Biochemist: The target is a NIPSNAP domain-containing protein from Variovorax, possibly just one domain of it, and the binder is a nanobody.

Target: MIFHLATIECVPGSVAAVLGALEKALARRKAASLIGCWVAEVGLLNEIAVLRSFRSAEAMEAEPLGGAELRFPADAATKVVAVQQDAYASFPGIEPVVKGELGRFYEIRTYHLNEDPESLPASIASWQAAVPDRISLSPLVIVMHALAEPKRIVHIWPYTSLDQRQAVRADALAKGWWPPRGSLQWMKRAQTAIYVPAPFSPLQ

Starting binder: QLQLVESGGGLVQAGGSLRLSCTASGSFYIMGWFRQGPGKEREFVAVIVVKNGFTYYVDSVKGRFTISRDNAKNTLYLQMNSLKSEDTAVYYCAAERPDDPGFDYWGKGTRVTVSS

Structure prediction before any mutation:
Amino acid sequence: MIFHLATIECVPGSVAAVLGALEKALARRKAASLIGCWVAEVGLLNEIAVLRSFRSAEAMEAEPLGGAELRFPADAATKVVAVQQDAYASFPGIEPVVKGELGRFYEIRTYHLNEDPESLPASIASWQAAVPDRISLSPLVIVMHALAEPKRIVHIWPYTSLDQRQAVRADALAKGWWPPRGSLQWMKRAQTAIYVPAPFSPLQ
Amino acid sequence: QLQLVESGGGLVQAGGSLRLSCTASGSFYIMGWFRQGPGKEREFVAVIVVKNGFTYYVDSVKGRFTISRDNAKNTLYLQMNSLKSEDTAVYYCAAERPDDPGFDYWGKGTRVTVSS
Repeated sequence: MIFHLATIECVPGSVAAVLGALEKALARRKAASLIGCWVAEVGLLNEIAVLRSFRSAEAMEAEPLGGAELRFPADAATKVVAVQQDAYASFPGIEPVVKGELGRFYEIRTYHLNEDPESLPASIASWQAAVPDRISLSPLVIVMHALAEPKRIVHIWPYTSLDQRQAVRADALAKGWWPPRGSLQWMKRAQTAIYVPAPFSPLQ
Repeated sequence: QLQLVESGGGLVQAGGSLRLSCTASGSFYIMGWFRQGPGKEREFVAVIVVKNGFTYYVDSVKGRFTISRDNAKNTLYLQMNSLKSEDTAVYYCAAERPDDPGFDYWGKGTRVTVSS
């Protein structure tokens, strides 16, 4: 299973038009399963995030419309400033959630790891140890690592409100359940953004 | 005093098997095996989470290598089956303590040579 995360920066005022074109473009894909589509609430404004899965790298490359690449008709394409996209593998032993009504807000966090050969294996082990306790407090959509360099971890968390997010995170820290051990040792930089689901998103 | 001591390396024919041991003093959170082949950078082989026994392997050894731990003896094992010449390396036991994050504890290594 390969996961593909794309972020689409739109011309200001054009997110709705780009979402409409995107919904049609995603429906035409045969090899991909849409997991979620979101619009930035906090972070890079006018950004759309799209998470898809493919059964394999072979299935992704076989897609007739250019592998994993998202393509827009000309009138929508003029409203797209940039697209960034990468392929990921989910952390073993931590099953993704691929549909449901999980909350109004989705936080997408990205960690850039250092180059030490132990950084990713240590992170995978620490997350596997920590996640069972943490998800008792609120759900996790996915934790996944980039298949290409530089080493990155992306993880996605739904919340019913931003107040709930703050309360849950404080509770996990107080209990010693979060963060996974060694997170700061391997992390070169980290970023987060908060999104809301598009109407057609399987994750709501 | 915390120590990791590897043993069980040696010369083996391709297709053969070896079992590496790492005797540990003290308590650890995560333990693992790493290796460094001739002229190569150190690479990850396998890791085990002590708390729950979760294991993770580099793809090149899946189905051939098995990491395990004997709690009573505080010993980490690596069972290596169907050995290939590309498995030739110095194998290192490494560990992370519960109160000291990061793989800061390393053995001196044990040499494995796979002849064709």

Where do they meet?

Structural biologist: Mainly along a helical stretch of the target from E118 to A129, with P92 and the region around R181 and Q185 nearby. Numbering is sequential along each chain, not an antibody scheme. All the structures and binding outcomes here are computed, not measured.

Biochemist: What does E96M in the binder do to complex formation?

Structural biologist: Complex formation is predicted to be favoured. The glutamate forms a salt bridge with the target's R181, whereas methionine rests against that arginine, and the binder's P101 gains a backbone-to-backbone hydrogen bond with target G182. Arginine has a long hydrocarbon stem, so a flexible nonpolar neighbour may suit it while costing less to remove from water. E96M joins the incumbent, our best design so far.

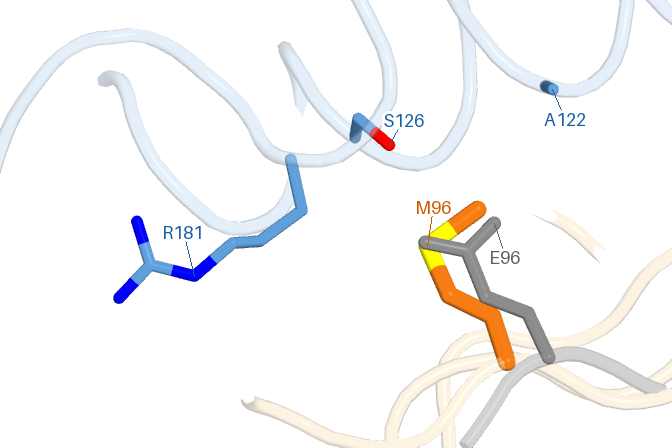
E96M near target A122, S126 and R181, with the old side chain gray, the new one orange and target residues blue. Each close-up shows one of several predicted models, with close polar atoms joined by dashes; the text counts only contacts that most of the models share.

Biochemist: How does D104E affect recognition of the target?

Structural biologist: Predicted recognition suffers. The aspartate only grazes target Q185, and glutamate finds no lasting partner. Binder P101 now meets Q185 but loses its bond to G182, and binder N52 loses its hydrogen bond to target Q128. The longer side chain may unsettle contacts elsewhere, so D104 stays.

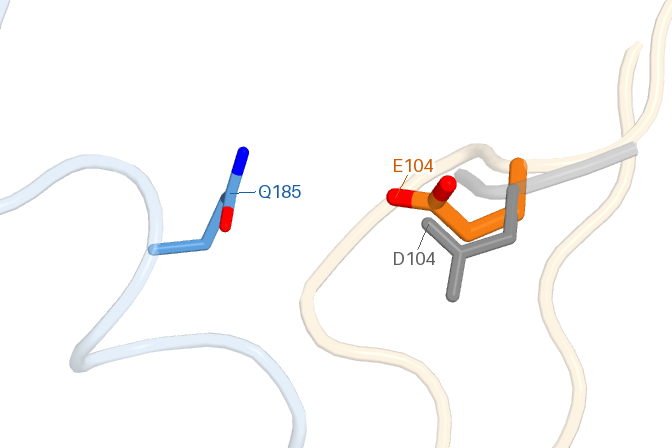
D104E beside target Q185.

Biochemist: Give me a call on Y29I: keep, cut, or indifferent?

Structural biologist: Cut; modelled binding worsens sharply. Tyrosine lies against both A129 and R181 of the target, but isoleucine reaches only R181. A shorter, branched side chain probably cannot span that gap.

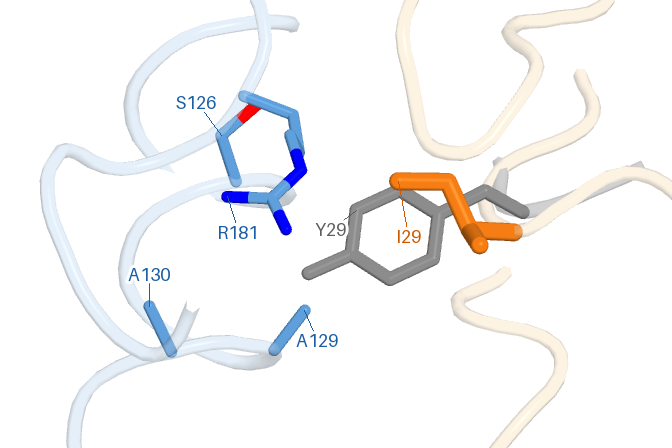
Y29I with target S126, A129, A130 and R181.

Biochemist: How would you describe the impact of G102L?

Structural biologist: Strongly negative, the prediction says. The glycine's backbone hydrogen-bonds to target Q185, and with leucine the binder cannot be placed reliably. Glycine allows close approaches and unusual backbone angles, either of which this loop may need.

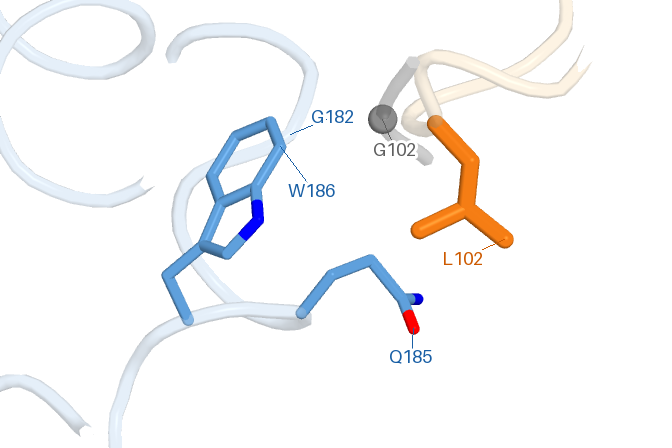
G102L with target G182, Q185 and W186.

Biochemist: What do you expect of complex formation with I30T?

Structural biologist: It is predicted to be heavily disfavoured. Isoleucine sits against A125 and S126 on the target helix, while the threonine variant has no dependable binding position. Threonine keeps the branching but is smaller and more polar, which likely spoils a hydrophobic fit.

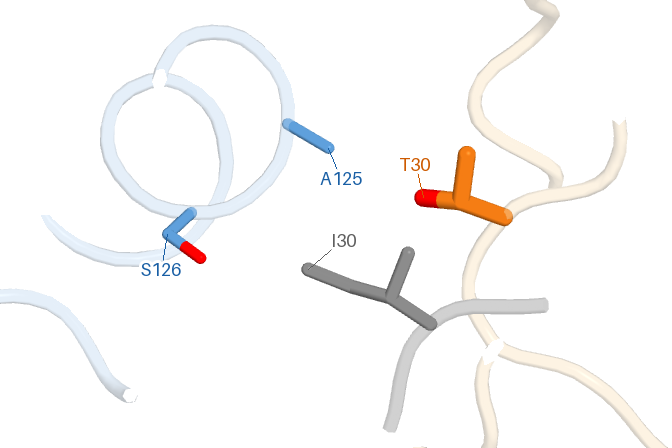
I30T beside target A125 and S126.

Biochemist: Help me understand what F103Y does to recognition.

Structural biologist: Recognition is expected to suffer badly. Phenylalanine contacts target A122, and with tyrosine the arrangement of the complex becomes uncertain. The only addition is a hydroxyl, which may lack room or a hydrogen-bonding partner.

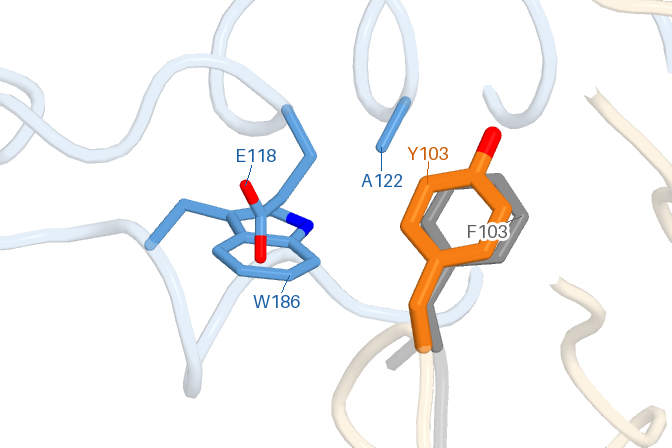
F103Y, with the variant laid onto the earlier design's pose, near target E118, A122 and W186.

Biochemist: Keep, cut, or indifferent on D100H?

Structural biologist: Indifferent; predicted binding is about flat. Aspartate just brushes the target's R181 and G182, and histidine makes no persistent contact. Neither seems to contribute much, and the incumbent keeps D100.

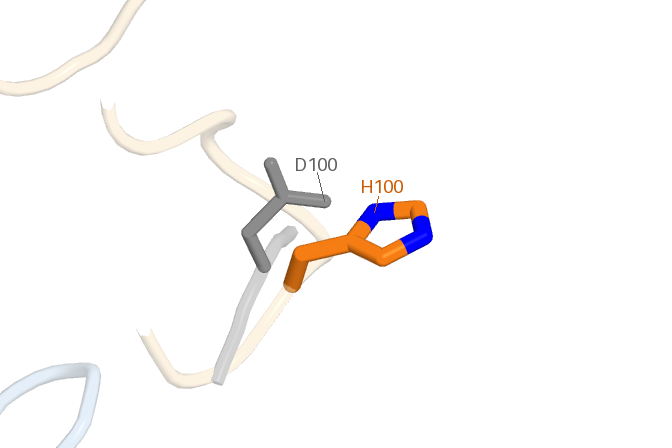
D100H, with no target residue close enough to be drawn.

Biochemist: What is the impact of V49T on binding?

Structural biologist: Very negative, as modelled. Valine covers the target's A125 and A129, and threonine leaves no convincing placement. The two are nearly the same shape, so the likely problem is polarity: alanine side chains offer a hydroxyl nothing in exchange for the water it gives up.

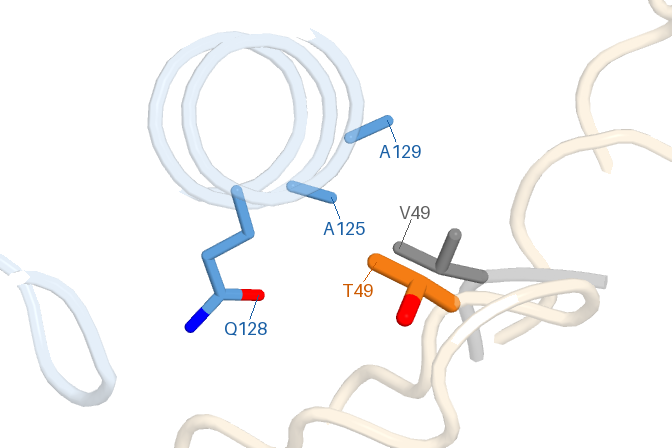
V49T with target A125, Q128 and A129.

Biochemist: Predict the effect of G102T on complex formation.

Structural biologist: It is predicted to be strongly disfavoured. In place of glycine's backbone bond to target Q185, there is no trustworthy geometry to inspect. Polar threonine fails like nonpolar leucine, which points to space or backbone shape as the constraint.

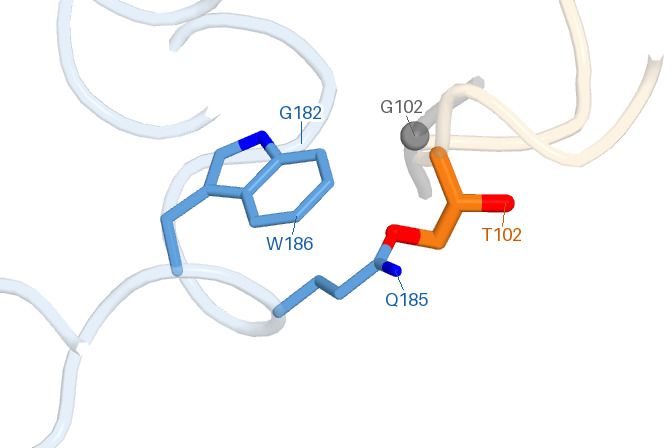
G102T with target G182, Q185 and W186.

Biochemist: How well does the binder recognise the target with Y56F?

Structural biologist: Far less well, by prediction. Tyrosine nestles against target P92, P121 and I124, yet phenylalanine gives no well-defined complex despite keeping the ring. The hydroxyl seems to matter, though the contacts do not explain why.

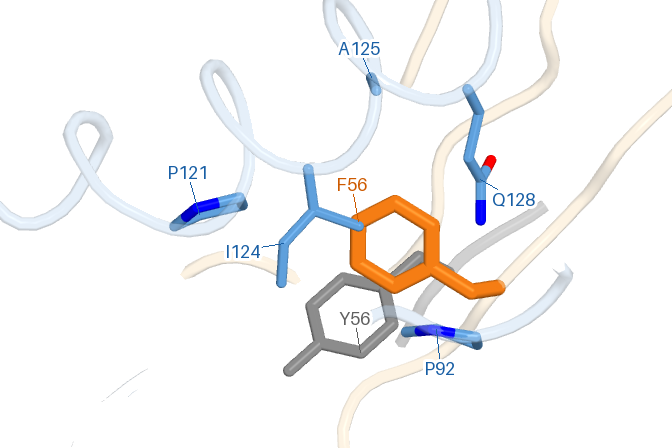
Y56F with target P92, P121, I124, A125 and Q128.

Biochemist: Your call on Y29W?

Structural biologist: Cut; computed binding is much worse. Tyrosine bridges target A129 and R181, whereas the tryptophan variant cannot be positioned with confidence. Being aromatic appears insufficient, and the double ring may be too bulky.

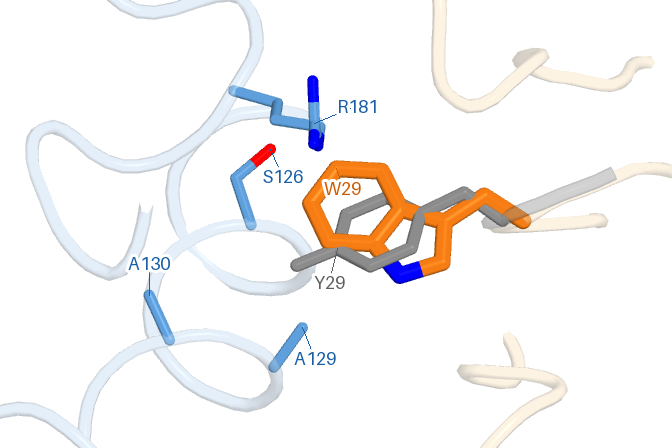
Y29W with target S126, A129, A130 and R181.

Biochemist: How would you rate the impact of I30L?

Structural biologist: Positive, according to the prediction. Isoleucine contacts target A125 and S126, while leucine contacts A122 and A125. Around it, binder Y29 picks up S126 and binder F54 picks up A125, although binder F103 gives up A122 and the bond from binder P101 to target G182 goes. Moving the branch outward preserves hydrophobic bulk and may let the neighbours settle better on the helix. I30L joins E96M in the incumbent.

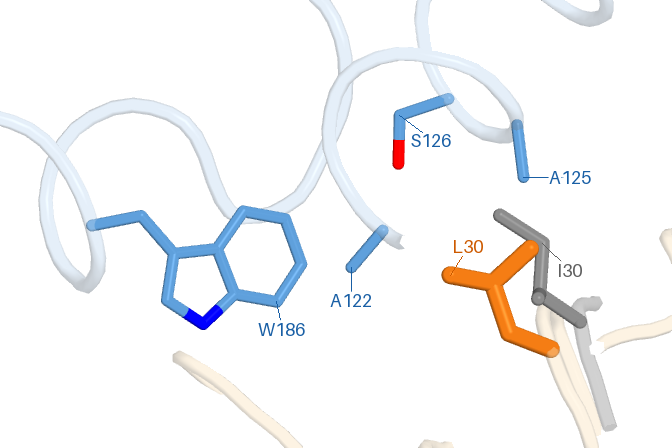
I30L with target A122, A125, S126 and W186.

Biochemist: What happens to complex formation with Y29A?

Structural biologist: It is expected to be greatly disfavoured. In the incumbent, tyrosine touches target S126, A129 and R181 and hydrogen-bonds to the S126 backbone. Alanine yields no reliable placement, presumably because a methyl group has neither that reach nor the hydroxyl.

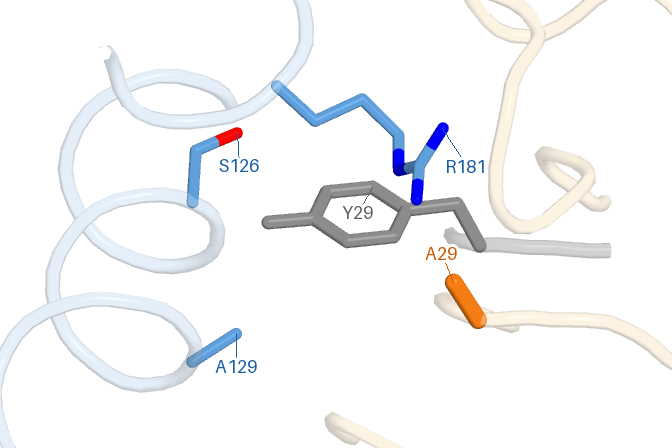
Y29A with target S126, A129 and R181.

Biochemist: And the effect of F54Q on recognition?

Structural biologist: Modelled recognition falls steeply. Phenylalanine spreads across target P92, I124, A125 and Q128, and with glutamine the binding mode is unresolved. A flexible amide is probably a poor substitute for a broad ring on this largely nonpolar patch.

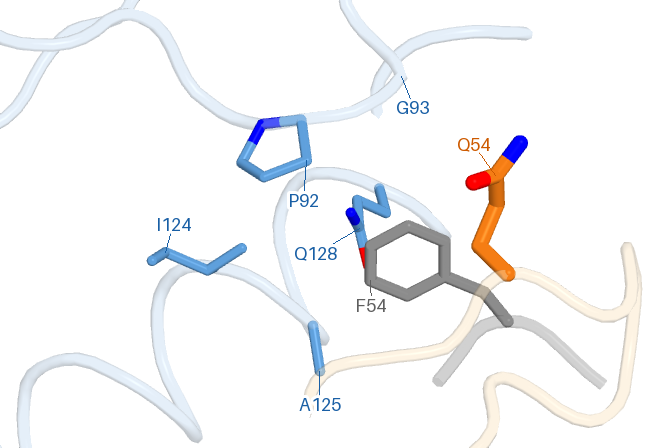
F54Q with target P92, G93, I124, A125 and Q128.

Biochemist: L30A: keep, cut, or indifferent?

Structural biologist: Cut; predicted binding worsens greatly. Leucine fits against target A122 and A125, but alanine only skims A125, and the binder shifts. Its Y29 no longer leans on target S126 and R181, instead meeting A125 and hydrogen-bonding to the backbones of A125 and A129. Binder V47 also loses A125. The new bonds apparently cannot make up for the missing bulk.

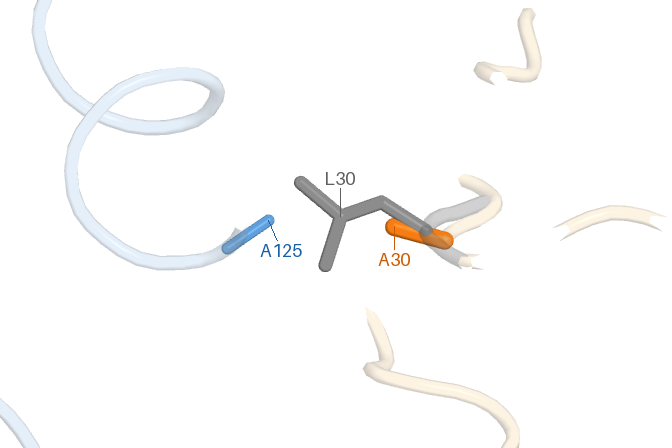
L30A beside target A125, with the old binder laid onto the new pose.

Biochemist: Which design comes out best overall?

Structural biologist: E96M+I30L. It is predicted to bind far better than the starting design, although confidence in its modelled interface is only moderate.

Final binder: QLQLVESGGGLVQAGGSLRLSCTASGSFYLMGWFRQGPGKEREFVAVIVVKNGFTYYVDSVKGRFTISRDNAKNTLYLQMNSLKSEDTAVYYCAAMRPDDPGFDYWGKGTRVTVSS

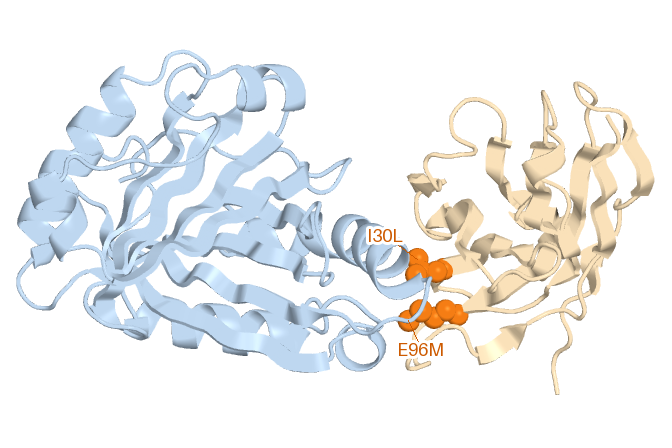
The whole final complex, with the target pale blue, the binder pale orange and the side chains changed by E96M+I30L as orange spheres.

Biochemist: So what does this target want from a binder?

Structural biologist: The predictions favour a closely fitted nonpolar surface over the target helix's A122, A125 and A129. On the binder, that means leucine at 30, ahead of isoleucine, and valine at 49, with V47 alongside. They also favour particular aromatic residues: F54 and Y56 over target P92 and I124, Y29 spanning target S126, A129 and R181, and F103 by target E118. Binder F34 and F44 touch target E118 and P121 respectively, but like V47 they are untested.

At binder position 96, methionine, which ends up against target R181 and W186, is preferred to a salt-bridging glutamate. Glycine is favoured at 102 and aspartate at 104, while 100 tolerates histidine.

The predictions argue against putting polar side chains at binder positions 30, 49 or 54, shrinking 30, resizing Y29, or giving 102 a side chain. Even adding a hydroxyl at 103 or removing one at 56 carries a large predicted cost, so an edit that looks conservative still has to suit its spot.